# Designing a minibinder for a nucleotidyltransferase family protein

The target is a nucleotidyltransferase family protein from Pseudobdellovibrionaceae.

Target sequence: MKISKEMSRKQFAAAVVQQLEKHSISCVLVGGACVSIYTDEKHASKDLDFISPSSQENIEKALAEIGFERKGRYFNHPDSELYVEFPTGPVAIGNRIPVKPEGELKVQKTTIQMLSPTQSVMDRLSAWFHWNDRRSLIHALWICEKQPVSIDKIRRWAANENSEEKFGQFLEQYKKLSKK

Starting binder sequence: SYSLRNAQKAFFYLVNEHGDRLDESDREELESLMEKLKRLFSELQDSPSDELEDELDEALSEFENVASRVKAWINR

Predicted complex (target, then binder):
């Protein structure tokens, strides 16, 4: 799969994953790109975050073969406005670490491992709980509008995050969505 | 944004779980950078701008550099 500016976010992510798999490098899509995918691009950011156990050096060598250039923490490609970052692992959601990603997305022959819709909601809510990030609260609600999620799983996790009050604020707005 | 959550995790690990192994200057530096990150994030929420995003990215890079150095020191 060749990087081009006509690629969707899903196709771009798949091209990155395919190249990394060629080098036996595993990765998991996390962060705002999951929100974009689960909301049919209602959230649109240019960066994609992947967690990988491989070194930045090995990732850089692999991505350079298909034209990526590293600039600090970011990997850019001249034929795309999207770019990638590899934050330090393991996968975490709030204070829960490690987390096994439960979502996947199939693009042609490539399978992208990623947070599930429920896990993406929890990831956004962790920013609401711990950083007072109102935009992440809105992103969580946007996922809930488009995806089935487990409110019971989120509630139990929020209790373990000592964040039941802020969970209550999310739940109040979530219930407004459920009123049709 | 996932990088900010990773910074918070690194801070908790180094300062809250291993704080008694830190010298005072390293602990103060990490605390100061975390306060700066939270301040810049709050300002960005109130008044989004490319300048504030750049400041946040620079502060995050600085925090990660310090955190990596301190983590390596603790694990030696």
């Amino acid at each position: 799969m060749k990087i081009s500016k006509e690629m969707s976010r899903k196709q771009f992510a798949a091209a990155v994953v395919q190249q990394l798999e060629k080098h036996s490098i595993s990765c998991v899509l996390v962060g705002g790109a999951c929100v974009s995918i689960y909301t049919d691009e209602k959230h649109a950011s240019k960066d994609l975050d992947f967690i990988s156990p491989s070194s930045q050096e090995n990732i850089e060598k692999a991505l350079a073969e298909i034209g990526f250039e590293r600039k600090g923490r970011y990997f850019n490609h001249p034929d795309s406005e999207l770019y990638v970052e590899f934050p330090t692992g393991p996968v975490a959601i709030g204070n829960r670490i490690p987390v096994k990603p439960e979502g996947e997305l199939k693009v042609q022959k490539t399978t992208i491992q990623m947070l599930s819709p429920t896990q993406s909601v929890m990831d956004r809510l962790s920013a609401w709980f711990h950083w007072n990030d109102r935009r992440s609260l809105i992103h969580a609600l946007w996922i809930c509008e488009k995806q089935p999620v487990s409110i019971d799983k989120i509630r139990r996790w929020a209790a373990n995050e000592n964040s039941e009050e802020k969970f209550g604020q999310f739940l109040e707005q979530y219930k407004k969505l459920s009123k049709k | 944004s996932y990088s900010l959550r990773n910074a918070q995790k690194a801070f908790f690990y180094l300062v809250n779980e291993h704080g008694d192994r830190l010298d005072e200057s390293d602990r103060e530096e990490l605390e100061s950078l975390m306060e700066k990150l939270k301040r810049l994030f709050s300002e960005l929420q109130d008044s989004p701008s490319d300048e504030l995003e750049d400041e946040l990215d620079e502060a995050l890079s600085e925090f990660e550099n310090v955190a990596s150095r301190v983590k390596a020191w603790i694990n030696r």

All structures and binding effects here are model predictions, and experiments might show something different.

## The binder's first and third helices

What does K9R, in the binder's first helix, do to the starting design? It is expected to enhance affinity greatly. With Lys9, the binder has no reliably predicted position on the target. With Arg9 it settles into one, the new side chain lying against the target's Ala92, Asn95 and Ile97 and hydrogen bonding to the backbone of Gly94.

Both residues are positive, so charge alone cannot account for the difference. Arginine's broad, flat guanidinium group may suit this target loop better than lysine's compact amine does. This mutant becomes the parent, the design on which the next substitution is made.

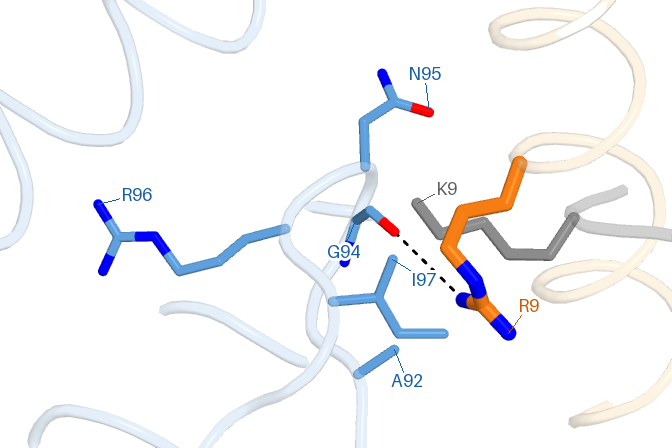
K9R near the target's Ala92, Gly94, Asn95, Arg96 and Ile97, with the old side chain in gray, the new one in orange and target residues in blue. Throughout, dashed lines are the polar contacts of just the one model drawn; a bond that most other predictions lack is treated as absent in the text.

How does D57W fare in the third helix? This substitution is expected to enhance affinity. Neither the binder's Asp57 nor its replacement, Trp57, makes a persistent contact with the target, so the contacts leave the gain unexplained. Exchanging a small acid for a large aromatic residue could act indirectly, perhaps through the binder's own helix. The parent now carries K9R + D57W.

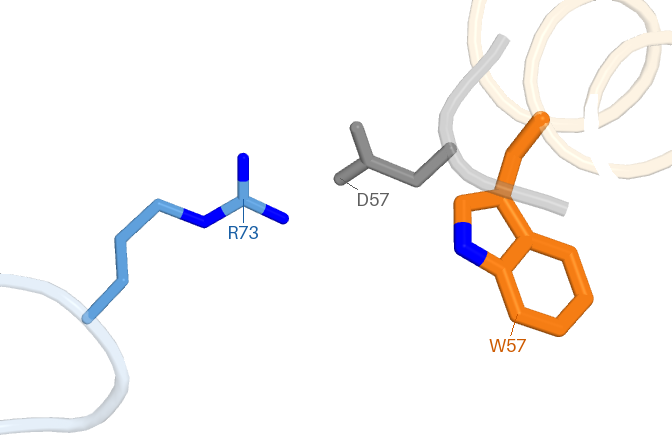
D57W, shown with the target's Arg73.

What happens when R9A trims position 9 to a methyl group? Affinity is expected to stay about the same. The binder's Ala9 still touches the target's Asn95 and Ile97, but gives up Ala92 and the hydrogen bond to Gly94. Elsewhere, the binder's Tyr2 meets the target's Ile51 and hydrogen bonds to the backbone of Ala92, while the binder's Asn6 bonds to the backbone of the target's Thr88.

These new interactions may offset the losses. Arginine is evidently not essential in this parent, so the earlier gain may have owed something to removing lysine. With no advantage for alanine, Arg9 stays.

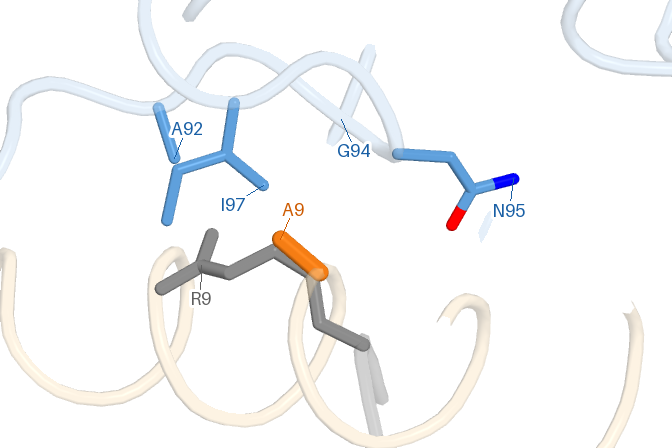
R9A beside the target's Ala92, Gly94, Asn95 and Ile97.

## Around the target's Trp131

What comes of a larger ring in the second helix, with F41W? The mutant is expected to reduce affinity. The binder's Phe41 rests against both Trp131 and Asp133 of the target, whereas Trp41 retains only Trp131. The bulkier indole probably cannot sit where the phenyl ring does, so the extra surface brings no benefit. The parent keeps Phe41.

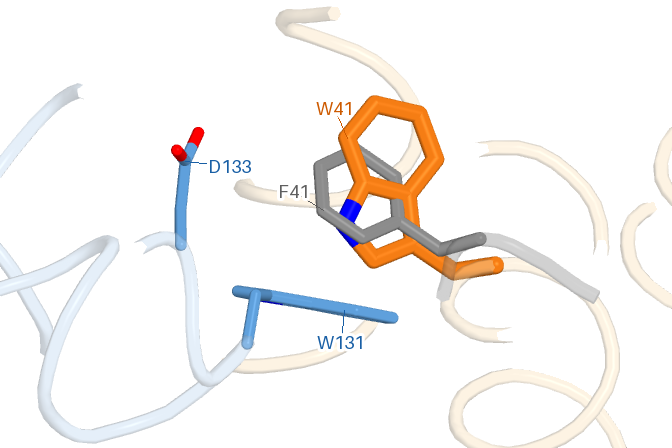
F41W with the target's Trp131 and Asp133.

And if R5F exchanges a charge for an aromatic ring in the first helix? It is expected to reduce affinity sharply. The binder's Arg5 forms a salt bridge with the target's Asp123, although it also lies near the positive Arg124. Phe5 instead leans on the target's Ala127 and Trp131, and the binder shifts position.

The salt bridge seems to be worth more than the new hydrophobic contacts, even with a like charge nearby, and may help fix the helix in place. Arg5 is retained.

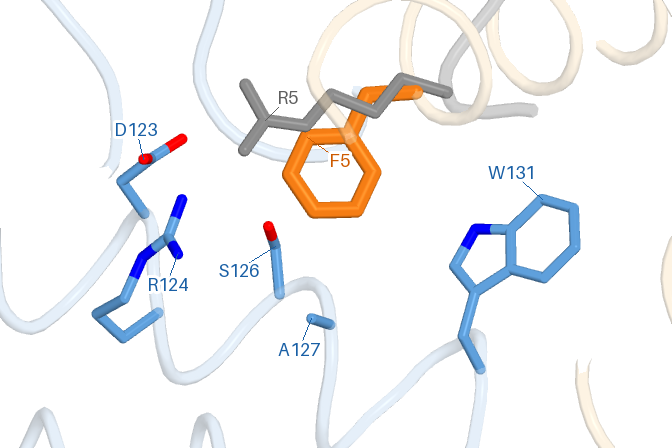
R5F among the target's Asp123, Arg124, Ser126, Ala127 and Trp131.

How does the second helix respond to K38N? This change is expected to reduce affinity greatly, and the binder can no longer be placed reliably on the target. In the parent, Lys38 does two jobs: it lies against the target's Trp131 and hydrogen bonds to the backbone of His130. Lysine suits this arrangement, with a long hydrocarbon stem ending in a hydrogen bond donor. Asparagine can donate too, but is probably too short to do both jobs, and it is not adopted.

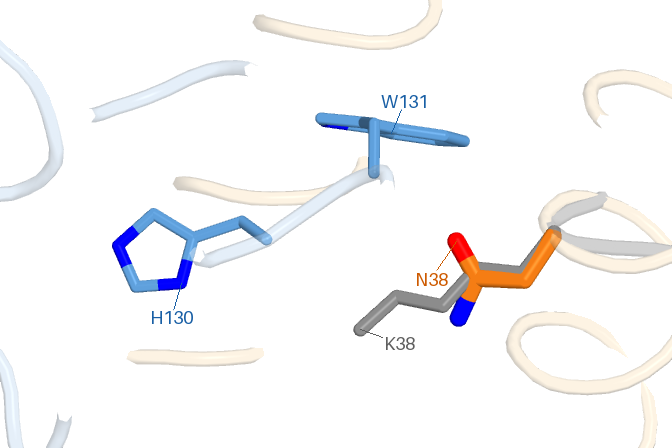
K38N by the target's His130 and Trp131, with the mutant laid onto the parent's pose.

What about an aliphatic side chain at position 41, through F41L? Leucine is expected to reduce affinity by a wide margin. Like tryptophan, it keeps the contact with the target's Trp131 and loses Asp133. The binder's Arg9 also loses its hydrogen bond to the target's Gly94, suggesting that the disturbance reaches the first helix. Hydrophobicity alone appears insufficient here, and Phe41 stays.

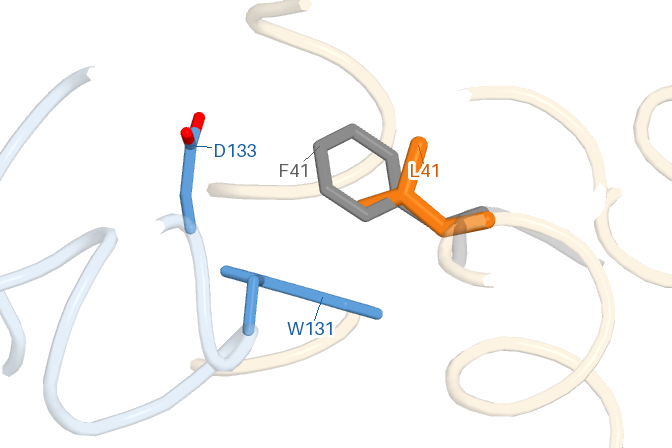
F41L with the target's Trp131 and Asp133.

Does moving a side chain's branch point matter, as in L4I in the first helix? It does: the substitution is expected to reduce affinity substantially. The binder's Leu4 and Ile4 both touch the target's Trp131, but the pose changes. The binder's Gln8 gains a hydrogen bond to the target's Asn95, and its Gln45 gains one to the backbone of Asn132. Meanwhile, the binder's Arg9 loses its hold on the target's Gly94, Asn95 and Ile97.

Isoleucine branches right next to the backbone, which may force a less favorable seating of the helix that the new bonds cannot redeem. The parent is unchanged.

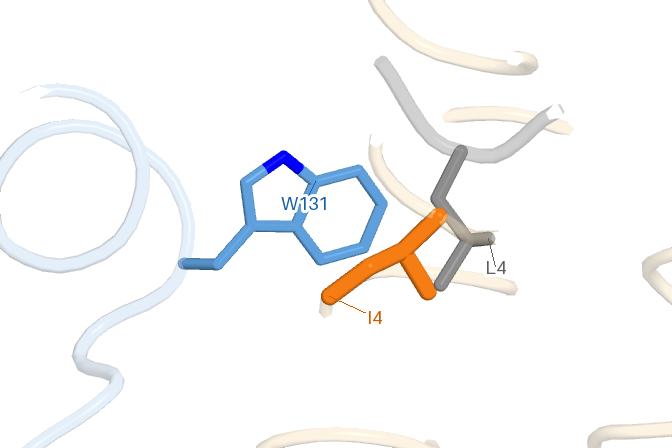
L4I next to the target's Trp131.

What follows when F41G removes the side chain altogether? Glycine is expected to reduce affinity severely, leaving no dependable prediction of where the binder sits. The ring that met the target's Trp131 and Asp133 is gone, and glycine's flexibility may also weaken the binder's second helix. Taken together, the three replacements suggest that phenylalanine's size and flat shape both matter, and it remains in the parent.

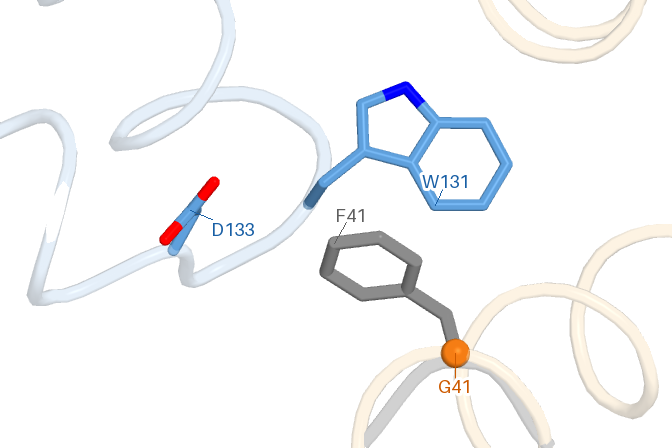
F41G near the target's Trp131 and Asp133, with the mutant superimposed on the parent's pose.

How does Q8H, an amide exchanged for a ring in the first helix, compare? It is expected to reduce affinity. The binder's His8 touches the target's His130 and Trp131, just as Gln8 does. The mutant even adds contacts, between the binder's Tyr2 and the target's Ile51 and between the binder's Trp57 and the target's Arg73. These changes do not explain the decline, though a rigid ring may fit less comfortably than flexible glutamine. Gln8 is kept.

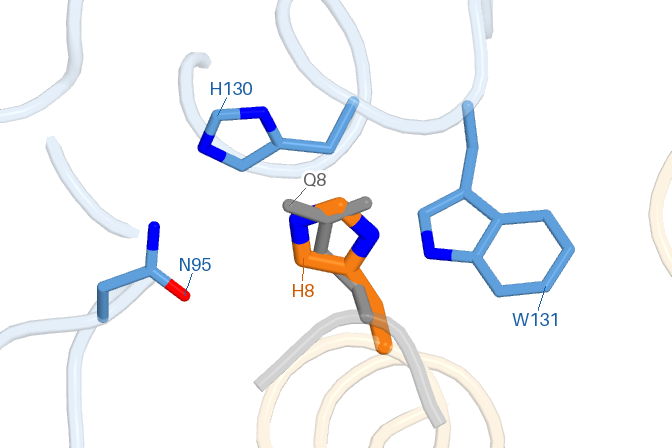
Q8H alongside the target's Asn95, His130 and Trp131.

What is the effect of M34L, one hydrophobic residue for another in the second helix? Conservative as it looks, it is expected to reduce affinity considerably. The binder's Met34 and Leu34 both contact the target's Trp131, and the only contact lost is between the binder's Arg9 and the target's Asn95. That hardly explains so large a drop. Methionine's unbranched, pliable chain may mold to the indole better than leucine can, and Met34 remains.

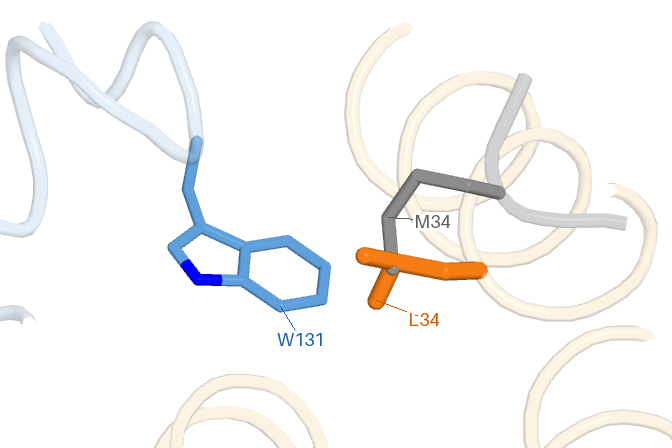
M34L against the target's Trp131.

What if position 4 turns polar, with L4Q? This mutant is expected to enhance affinity. The binder's Gln4 maintains the contact with the target's Trp131, and the gains appear elsewhere. The binder's Gln8 now hydrogen bonds to the target's Asn95, and its Gln45 bonds to the backbone of the target's Asn132 and Arg134.

Isoleucine brought some of the same bonds, but displaced the binder and cost Arg9 its contacts. Glutamine, which like leucine has no branch next to the backbone, seems to allow the gains without that price. The parent becomes K9R + D57W + L4Q.

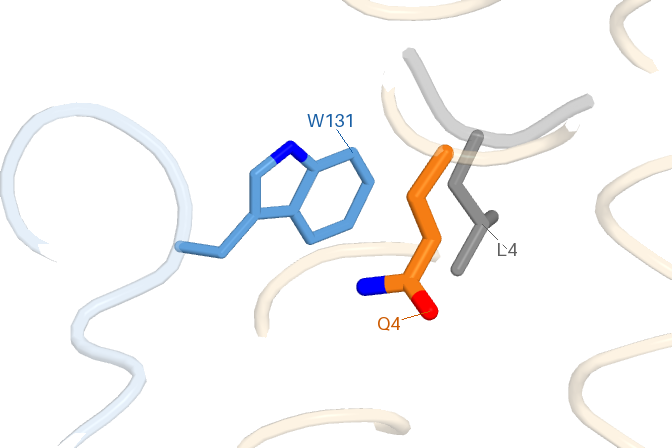
L4Q next to the target's Trp131.

## The target's Arg134 and Asn95

What happens when D46N neutralizes an acid in the second helix? The substitution is expected to reduce affinity. The binder's Asp46 forms a salt bridge with the target's Arg134, while Asn46 has no lasting contact with the target. The neighboring Gln45 on the binder also loses both its packing against Arg134 and its bond to that residue's backbone. Since the two side chains are nearly the same size, the negative charge is probably what secures this patch. Asp46 stays.

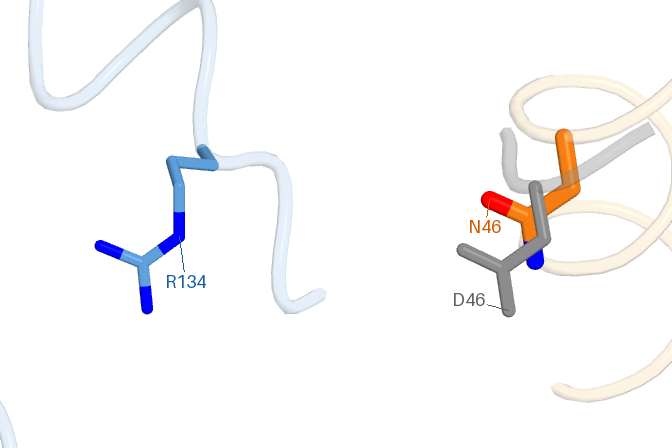
D46N with the target's Arg134.

How does a longer, charged residue do at position 8, with Q8R? Arginine is expected to reduce affinity markedly. Locally little changes: the binder's Arg8 still hydrogen bonds to the target's Asn95 and touches His130 and Trp131. The binder's Tyr2 also picks up the target's Ile51.

The losses fall on the binder's second helix. Lys38 loses its bond to the target's His130, while Gln45 loses its packing against the target's Arg134 and Asp46 its salt bridge to that residue. Accommodating the longer side chain may pull this helix out of line. Like histidine, arginine is bulkier than glutamine, which the parent keeps.

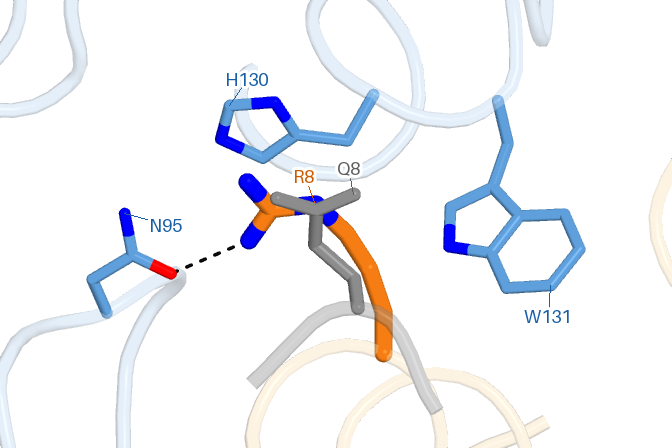
Q8R alongside the target's Asn95, His130 and Trp131.

What does F12I do farther along the first helix? It is expected to reduce affinity greatly. The binder's Ile12 touches the target's Asn95 as Phe12 does, but the binder's Gln8 switches its hydrogen bond from the target's Asn95 to Trp131. Here too, Gln45's packing against the target's Arg134 and Asp46's salt bridge disappear. A flat ring may support the Asn95 loop in a way that branched isoleucine cannot, with effects across the interface. Phe12 is retained.

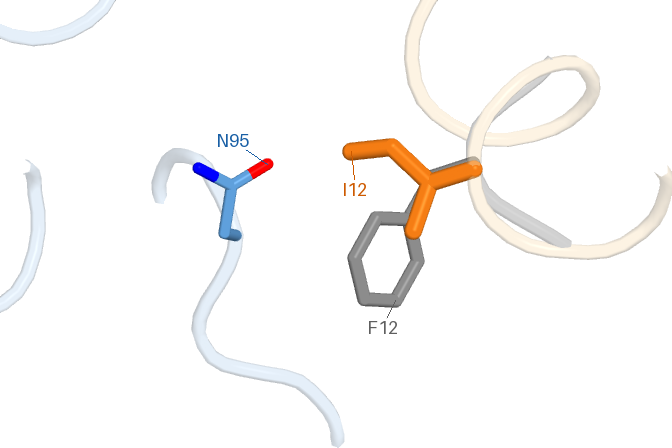
F12I beside the target's Asn95, with the parent laid onto the mutant's pose.

## What this target wants

The best design is K9R + D57W + L4Q. It has a confidently modelled interface and is expected to bind far more strongly than the starting design.

Final binder sequence: SYSQRNAQRAFFYLVNEHGDRLDESDREELESLMEKLKRLFSELQDSPSDELEDELWEALSEFENVASRVKAWINR

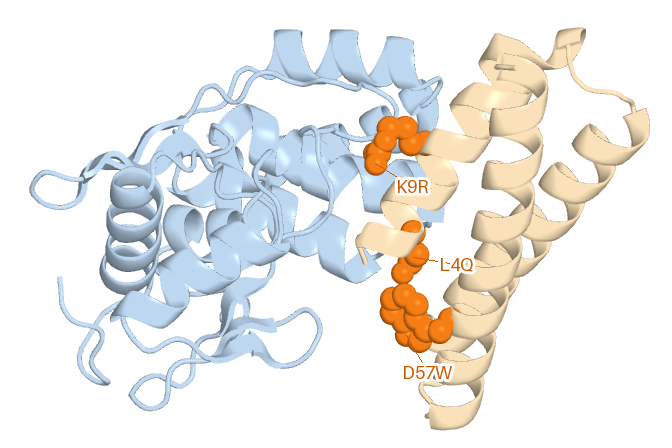
The whole final complex, with the target in pale blue, the binder in pale orange and the side chains that differ from the start as orange spheres.

The predictions favor a binder that surrounds the target's Trp131 using two helices. Gln4 and Gln8 approach from the first, and Met34, Leu37, Lys38 and Phe41 from the second. The preferred side chains are glutamine at 4 and 8, a flexible hydrophobic chain at 34, a long hydrogen bond donor at 38 and a phenyl ring at 41.

Around that center, they favor complementary charges: the binder's Arg5 for the target's Asp123, and its Asp46 for the target's Arg134, with Gln45 bonding to the nearby target backbone. Facing the target's Asn95 loop, the binder does best with phenylalanine at 12 and arginine or alanine at 9. Trp57 helps for reasons the contacts do not reveal. The binder's Tyr2 touches the target's Val30, Asp49 and Pro87, but like Leu37 and Gln45 it was never varied.

The predictions argue against lysine at 9, isoleucine at 4 or 12, leucine at 34, bulkier residues at 8, shortening Lys38, resizing Phe41 and removing either salt bridge. Several unfavorable mutants keep their local contacts while losing distant ones, so the favored side chains are those that let both helices stay seated together.